Scientist: The surface this nanobody covers is mostly strands, bordered by loops and a few helical residues, with aromatic and aliphatic side chains lying among charged ones. It belongs to a DUF4145 domain-containing protein from Alphaproteobacteria.

The target sequence is: MNAFDWTCPHCGRSQIVETRTYDSRRSHLDIGDTAHGMLGLDWTAIRCTNHQCKEVTLSAQLIRIKRGPNSDHIRLGHPIETWLLRPTSNAKPQPDYIPQVLRLDYVEACLIKDLSPKASATLSRRCLQGMIRDFCGIAKGNLNDEISALRKLVEADQAPRGVEAETMEAIDAVRQIGNIGAHMEKDISLIVEVEPNEAQAMIELIEMLFDEWYVSQHERQLKLERVKSIANAKQAVKKGQKNEGAIPVPDDLSGTD

The starting nanobody is: EVQLVESGGGLVQAGGSLRLSCAASGFISRTDYVGWYRQAPGKQRVVVASILVAGMPDYPDSVKGRFTISRDNAKNTVYLQMNSLKPEDTAVYYCAKSSSGSLPSKWHWGQGTQVTVSS

Predicted starting complex, target first:
């Protein structure tokens, strides 16, 4: 096989996958002809080359096959079904400083995206509401009023860092997906279902906001604390005190206040 | 509804290369199953490359080492780089997608692009 670019779903590191860390097999399911014909199972495994990760990514596919001219089994058409066996969902790890109630809704939305896209979208809307209340400090009777209040803060240049006009447009666009999925139309012939890709778009908005709101704020605070620690160590040296703080690392010193 | 449009097909001499593109009019999620298929006249449509869930590429033995699938999520585009082309690679090439793990699976197909490899 040729080497290829790949991003590990466990740690997010881009890497080159080669024969050493890649394996793939096809098994004939010797159970006779089924309603789908002759069946096979393909699986593919990758080991992450990041030494701090080394996790296994594993997927499988149920396929239709036929016996080929070389006594091999040839796949017919597209897979009947595909599974991600490891990681068990497409949820990205989220740091512990994000409130647990938000992380749990996010994880559940990821787990059920394909089974019930509208329920997944509802959980993502609830997660978004919690983020607006927790990060932005806005609590109203419903999400629509909370978004309207947040929009006014953005327009007045009084919103928290990371909340901008583009952020509000993205929130409005995906919020309507959750409303459609959570409400039954009076005429059931007009019901608009939530598709898995629409539910996934809401999940990806939540992931973006986790990064832009919580992770960015935390990283800025850590950098500021490093600057303060270096300054305190320098002051202590001038006063004859010793401080065994961390070795200084060049960083971005532009913090927030 | 997602619409898929293939481009980049054409006539090429054996040993040559082509790059196929599949532009989507709708959203392609990072978790979608995407693939390239081909159908020669009088033959069944068969897979030639796919990106499995979690971004894992998959190829049949007949094209391993010659074909490379990739995707650009920012552009909503899936590519097939075809190198060392053979007359046997002559076919209509289709792009396809389905949401991972959906039951029943709904497949979206493009209209196809012709690839002809002359000896």
């Amino acid at each position: 096989m040729n080497a290829f670019d790949w991003t590990c779903p466990h740690c997010g590191r881009s890497q080159i996958v080669e024969t050493r860390t890649y394996d793939s097999r096809r098994s004939h399911l010797d159970i006779g002809d089924t309603a789908h014909g002759m069946l096979g199972l393909d699986w593919t495994a990758i080991r992450c080359t990041n030494h701090q990760c080394k996790e296994v990514t594993l997927s499988a596919q149920l396929i239709r096959i036929k016996r080929g001219p070389n006594s091999d089994h040839i796949r017919l058409g597209h897979p009947i079904e595909t599974w991600l066996l490891r990681p068990t969902s497409n949820a990205k790890p989220q740091p512990d400083y994000i409130p647990q109630v938000l992380r749990l809704d996010y994880v559940e939305a990821c787990l059920i995206k394909d089974l019930s896209p509208k329920a997944s979208a509802t959980l993502s809307r609830r997660c978004l509401q919690g983020m607006i209340r927790d990060f932005c400090g806005i609590a109203k009777g419903n999400l629509n009023d909370e978004i309207s209040a947040l929009r006014k803060l953005v327009e007045a240049d009084q919103a928290p860092r990371g909340v901008e006009a583009e952020t509000m447009e993205a929130i409005d666009a995906v919020r309507q997906i959750g409303n459609i999925g959570a409400h039954m139309e009076k005429d059931i012939s007009l019901i608009v279902e939530v598709e898995p890709n629409e539910a996934q778009a809401m999940i990806e908005l939540i992931e973006m906001l986790f990064d832009e709101w919580y992770v960015s704020q935390h990283e800025r605070q850590l950098k500021l604390e490093r600057v303060k620690s270096i300054a305190n160590a320098k002051q202590a040296v001038k006063k004859g005190q010793k401080n065994e703080g961390a070795i200084p690392v060049p960083d971005d010193l532009s913090g927030t206040d | 509804e997602v619409q898929l449009v293939e481009s980049g097909g054409g006539l090429v001499q054996a040993g040559g290369s082509l790059r196929l593109s599949c532009a989507a009019s709708g959203f392609i999620s990072r978790t979608d199953y995407v693939g390239w298929y081909r159908q020669a006249p009088g033959k069944q449509r068969v897979v030639v490359a796919s990106i499995l869930v979690a971004g894992m590429p998959d190829y049949p033995d007949s094209v391993k080492g010659r074909f490379t699938i990739s995707r650009d999520n920012a552009k909503n585009t899936v590519y097939l780089q075809m190198n060392s082309l053979k007359p046997e690679d002559t076919a209509v090439y289709y792009c396809a997608k389905s949401s991972s793990g959906s039951l029943p699976s709904k497949w979206h197909w493009g209209q196809g692009t012709q690839v002809t490899v002359s000896s």

Colleague: All structures and binding outcomes here come from computation, not experiment. Numbering runs sequentially along each chain and follows no antibody scheme.

Scientist: The first trial is G55L+M56L, in the binder's CDR2. What happens?

Colleague: G55 grazes the target's W6, while M56 rests on its strand residues T44, I46 and T57. The pair is predicted to weaken binding greatly. No reliable binding pose emerges, so there are no new contacts to read. Two branched side chains may crowd the strands, or the loop may need glycine's flexibility.

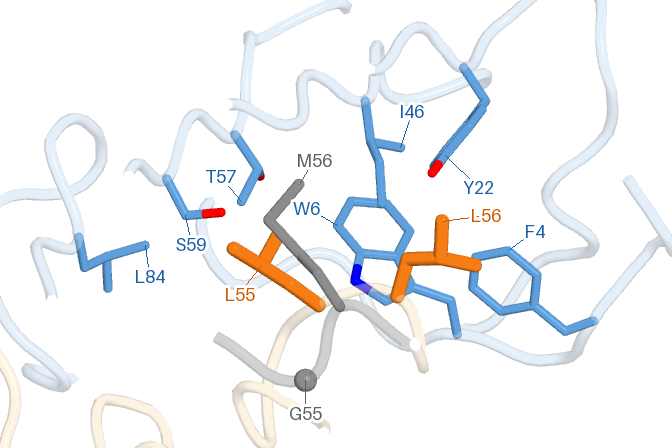
G55L+M56L near target F4, W6, I46 and T57, with old side chains in gray, new ones in orange and target residues in blue. Dashes in these pictures mark polar contacts in a single prediction; a bond that most other predictions lack is treated as absent in the text.

Scientist: What about R30S+G101Y?

Colleague: In CDR1, R30 forms salt bridges with target E204 and E207, though it also lies near the positive K92. G101, in CDR3, brushes target T82 and D114. This version ranks lower than the start, and its placement is uncertain. Lost charge pairing or the added bulk of tyrosine could be responsible.

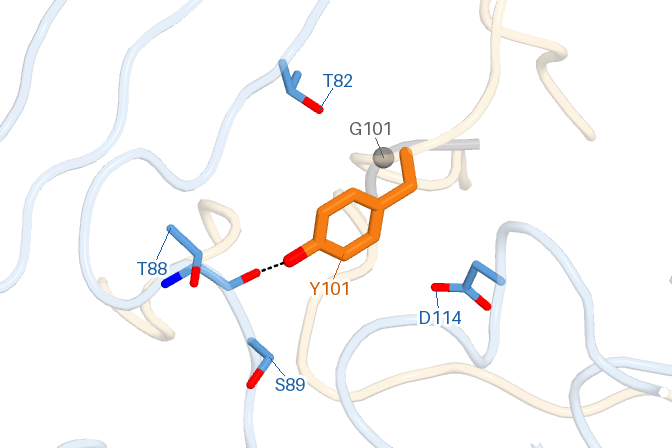
G101Y with target T82, T88, S89 and D114.

Scientist: How does F27W+S29K fare?

Colleague: Both sit in CDR1, where F27 lies against the target's helical N197 and S29 lightly touches its Q200 and E204. The combination is computed to be strongly unfavorable, with no dependable pose. Both side chains grow, so crowding is plausible, but their effects cannot be separated.

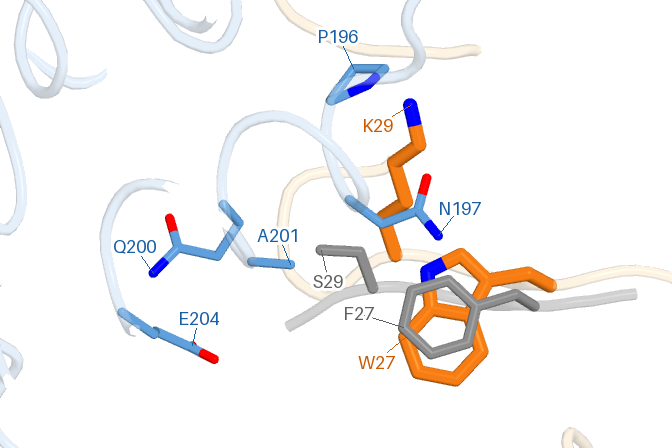
F27W+S29K beside target N197, Q200 and E204.

Scientist: And F27Y alone?

Colleague: That adds a hydroxyl to the ring resting on target N197. It is predicted to weaken binding. The complex is too uncertain to show why, though burying a hydroxyl without a hydrogen-bond partner would carry a cost.

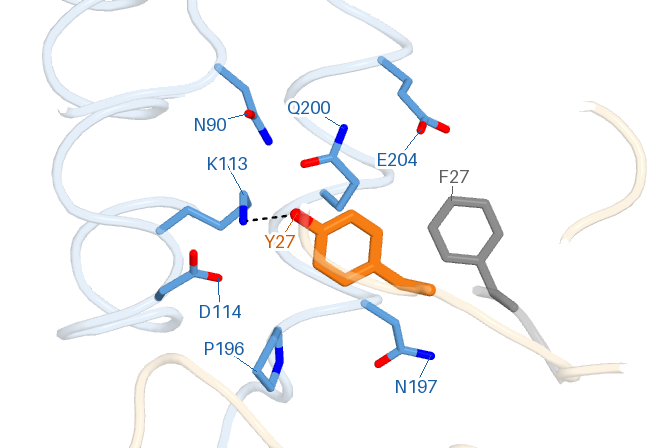
F27Y near target P196, N197 and Q200.

Scientist: What does S29R+W107Y do?

Colleague: S29 has its light contact with target Q200 and E204. W107, in CDR3, hydrogen-bonds to target H78 and lies against both H78 and P79. The design ranks far lower than the start and has no trustworthy pose. A smaller ring might cover that target loop less well, or the arginine might not fit.

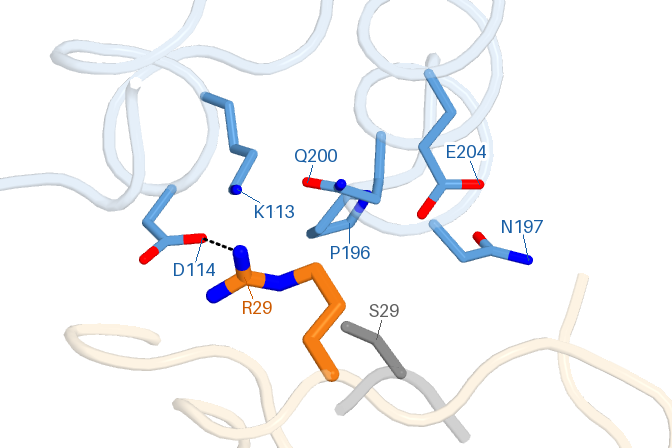
S29R with target D114, N197, Q200 and E204.

Scientist: And S29R by itself?

Colleague: Now only the serine beside target Q200 and E204 changes. This too is computed to be strongly unfavorable, again without a clear pose. Arginine is therefore enough to cause a large drop, which leaves the effect of W107Y unknown. A nearby glutamate does not guarantee a salt bridge, and a long side chain may simply lack room here.

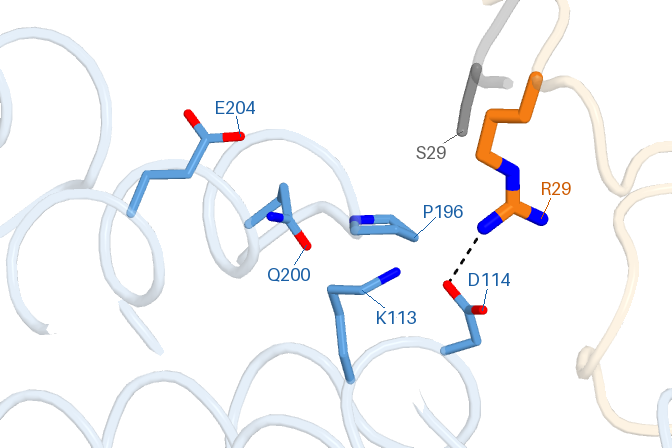
S29R alone, near target K113, D114, Q200 and E204.

Scientist: What if the swap is S29G?

Colleague: That removes the side chain skimming target Q200 and E204. It ranks lower, and the binder cannot be placed with confidence, so the start remains the best design so far. Bulk cannot be the whole story. Serine may suit this spot because it is small and polar while leaving the backbone less floppy than glycine does.

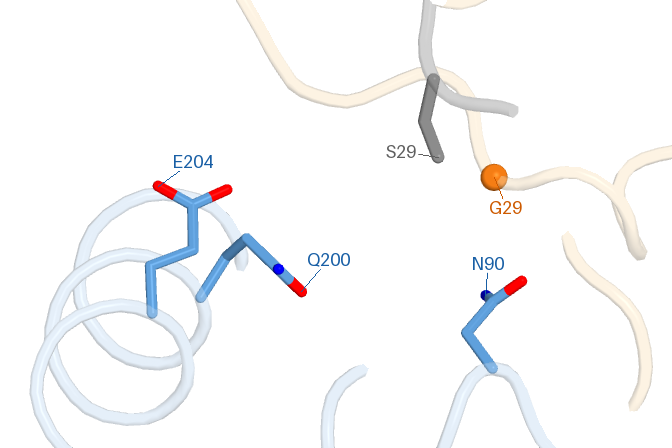
S29G with target N90, Q200 and E204.

Scientist: How about M56A+S105L?

Colleague: M56 lies on target T44, I46 and T57, and S105, in CDR3, just reaches target I80. The pair is predicted to strengthen binding, and both swaps carry forward. A56 now sits against target F4 and Y22, while L105 lightly touches the stretch from P79 to T82. Alanine may let CDR2 settle against the aromatic rings, and leucine offers more nonpolar surface, but neither can be credited alone.

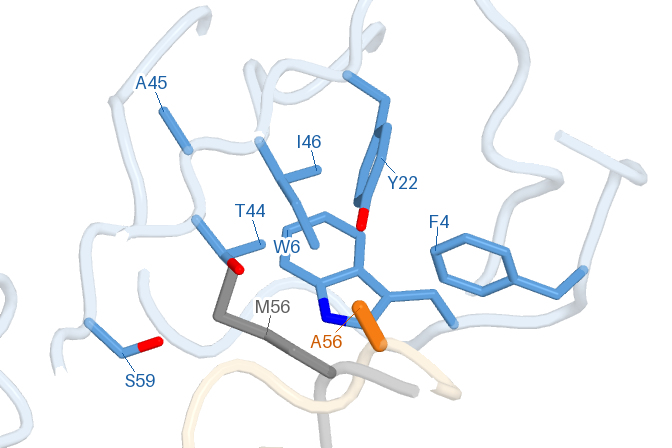
M56A among target F4, Y22, T44 and I46.

Scientist: From that design, what comes of A56Y+D58L?

Colleague: A56 contacts target F4 and Y22, and the binder's D58 sits near another negative charge, target D42. The result ranks far lower than the best design so far, with no reliable pose. Removing a repulsion sounds useful, but tyrosine may overfill alanine's space, or leucine may suit the polar surroundings poorly.

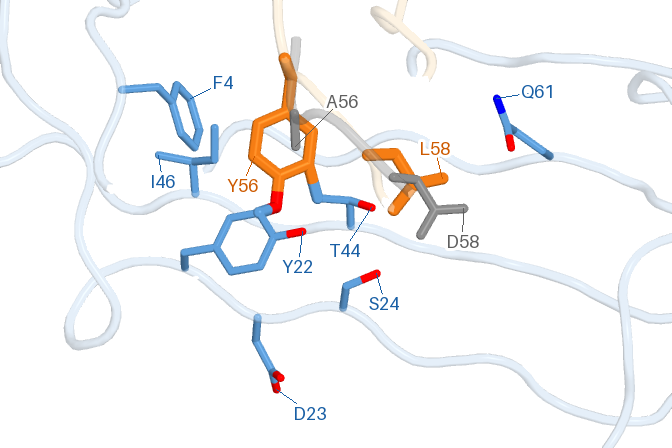
A56Y+D58L near target F4, Y22, T44 and Q61.

Scientist: What is the effect of Y33R?

Colleague: Y33, in CDR1, hydrogen-bonds to target R75 and leans on P79 and T82. The swap is predicted to weaken binding sharply. No convincing complex results, but a likely reason is that it puts a positive charge beside the target's arginine.

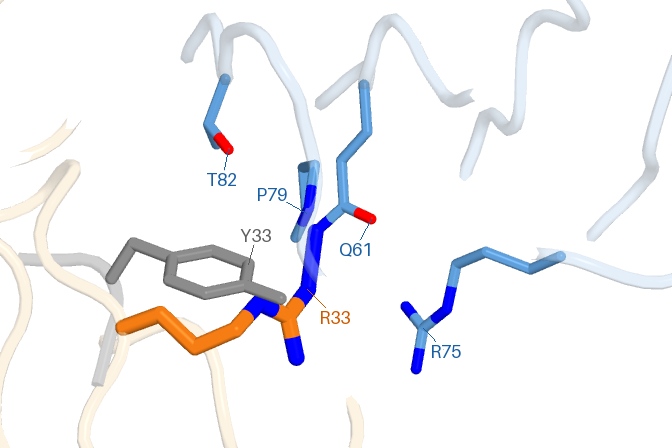
Y33R with target Q61, R75, P79 and T82.

Scientist: And R30F+K106V?

Colleague: In the best design so far, R30 no longer has its initial salt bridges and only grazes target P9. K106, in CDR3, has no consistent partner. The pair is computed to be highly unfavorable. F30 lies against target P9, L84 and N90, V106 still has no steady contact, and binder D58 gains a salt bridge to target R75. Those added contacts do not explain the drop.

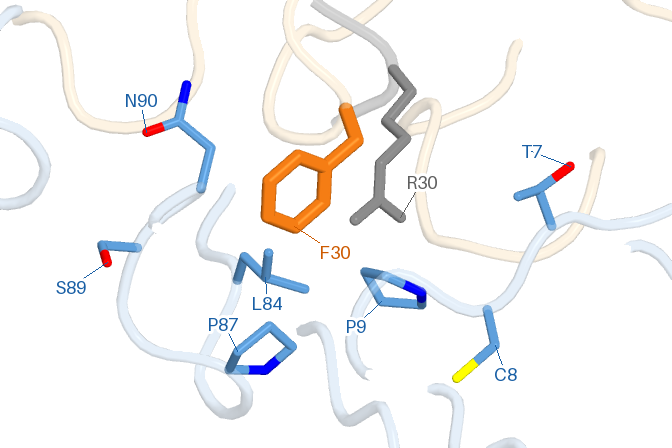
R30F beside target P9, L84 and N90.

Scientist: Where does Y33W+S99H land?

Colleague: Y33 has its hydrogen bond to target R75 and its contacts with P79 and T82, while S99, in CDR3, makes no lasting contact. This design ranks much lower, and its pose is unresolved. Tryptophan lacks tyrosine's hydroxyl and needs more room, although the histidine could also contribute.

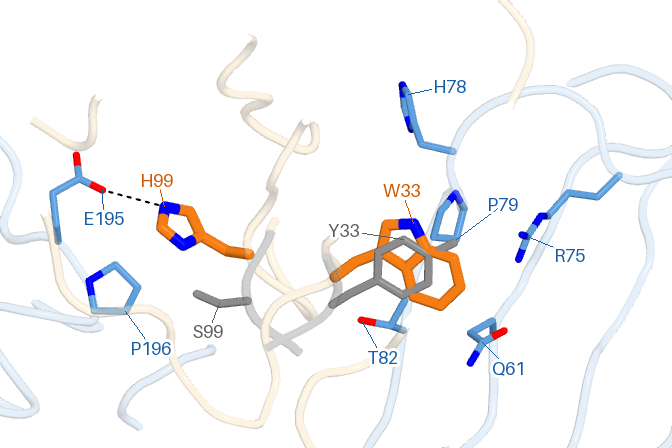
Y33W+S99H with target R75, H78, P79, T82 and E195.

Scientist: What about Y33E?

Colleague: It replaces the same tyrosine, next to target R75, P79 and T82. This swap is computed to be favorable and is kept. E33 forms a salt bridge with R75 and still touches P79. Elsewhere, binder L105 settles on target E81, W107 hydrogen-bonds to the backbone of target P79, and W109 meets target H78. Charge pairing is the likely reason, consistent with the opposite outcome for arginine here, and the extra contacts may add to it.

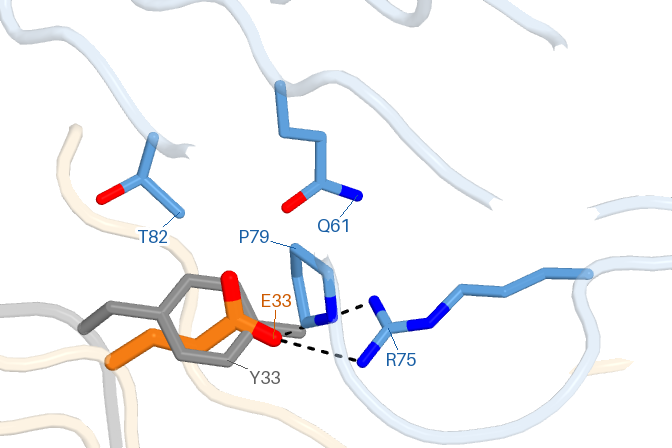
Y33E beside target Q61, R75, P79 and T82.

Scientist: With that in place, how does V53P+D58Y do?

Colleague: In CDR2, V53 rests on target T82 and L84, and D58 is still near the target's negative D42. The pair ranks higher and becomes part of the best design so far. P53 keeps valine's partners and adds target S59 and W83. Y58 hydrogen-bonds to target R26 and lies against R75. Binder R30 also reaches target L84, while E33 touches and hydrogen-bonds to target T82. Proline may hold the loop in a fitting shape, and tyrosine may trade repulsion for useful contacts, but their shares are unknown.

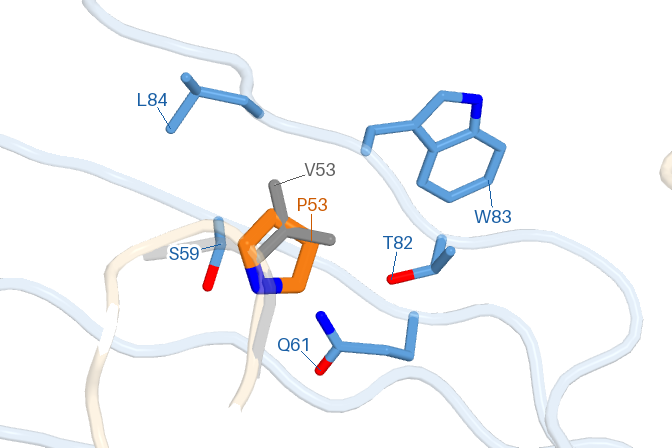
V53P with target S59, T82, W83 and L84.

Scientist: What happens with E33D+L52S?

Colleague: E33 pairs with target R75, touches P79 and T82, and hydrogen-bonds to T82. L52, in CDR2, sits against target Q61. Together the swaps are predicted to weaken binding greatly, and neither is kept. The binder adopts a different pose. D33 forms a salt bridge with target R26, lies against R75 and comes near the negative D42, while S52 hydrogen-bonds to target D72 and touches I74. Aspartate may be too short to preserve glutamate's arrangement, or losing leucine may let CDR2 slide.

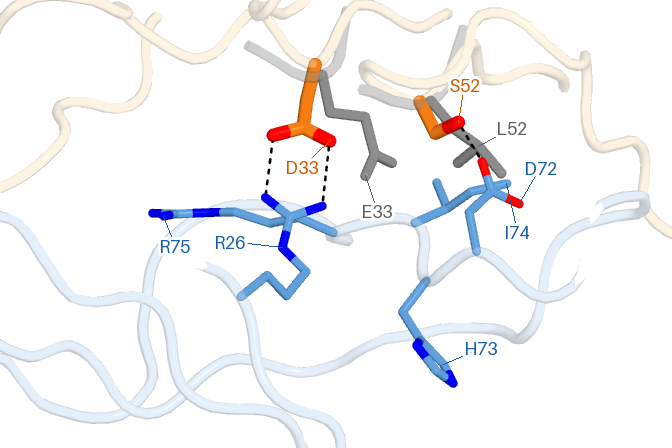
E33D+L52S, with the old binder laid onto the new pose, near target R26, D72, I74 and R75.

Scientist: Which design is best overall?

Colleague: The one carrying Y33E+V53P+M56A+D58Y+S105L. It ranks far higher than the start, although confidence in its predicted interface is only moderate.

Its sequence is: EVQLVESGGGLVQAGGSLRLSCAASGFISRTDEVGWYRQAPGKQRVVVASILPAGAPYYPDSVKGRFTISRDNAKNTVYLQMNSLKPEDTAVYYCAKSSSGSLPLKWHWGQGTQVTVSS

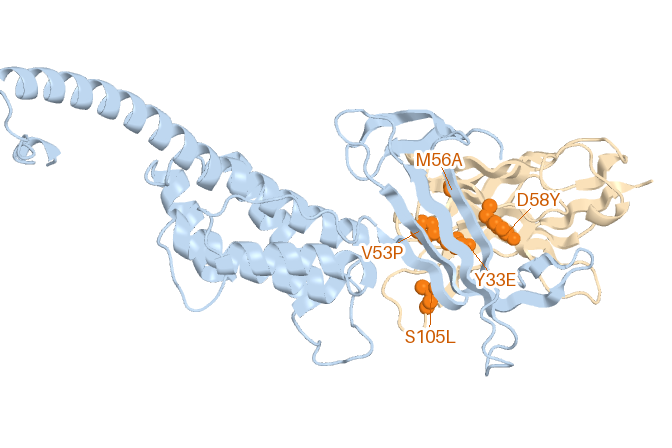
The whole final complex, with the target in pale blue, the binder in pale orange and the side chains of Y33E+V53P+M56A+D58Y+S105L as orange spheres.

Scientist: So what does this target want from a binder?

Colleague: The predictions favor a binder that surrounds target R75 and covers the loop after it. Glutamate at binder position 33 has the clearest support, because that swap is favorable on its own. Framework Y37 also hydrogen-bonds to R75, while binder V47 and Y58 lie against it. The binder's aromatic Y37, W107 and W109 gather around target H78, although no trial isolates their contributions.

Along the strands, the favored CDR2 has compact nonpolar side chains: P53 against target S59 and T82 to L84, and A56 and P57 against target F4. It keeps L52 on target Q61 and offers Y58 to target R26, while CDR3 places L105 on target E81. The swaps at 53, 56, 58 and 105 are supported only as pairs.

In CDR1, the predictions favor keeping F27 on target N197, the small S29, which ends up hydrogen-bonded to target D114, and R30, which ends up on target L84 and N90. They disfavor tyrosine at binder position 27, arginine or glycine at 29, and arginine at 33. Less certainly, since the evidence comes from paired swaps, they also argue against adding bulk at 55 and 56, or shortening the side chains at 33 and 52 together.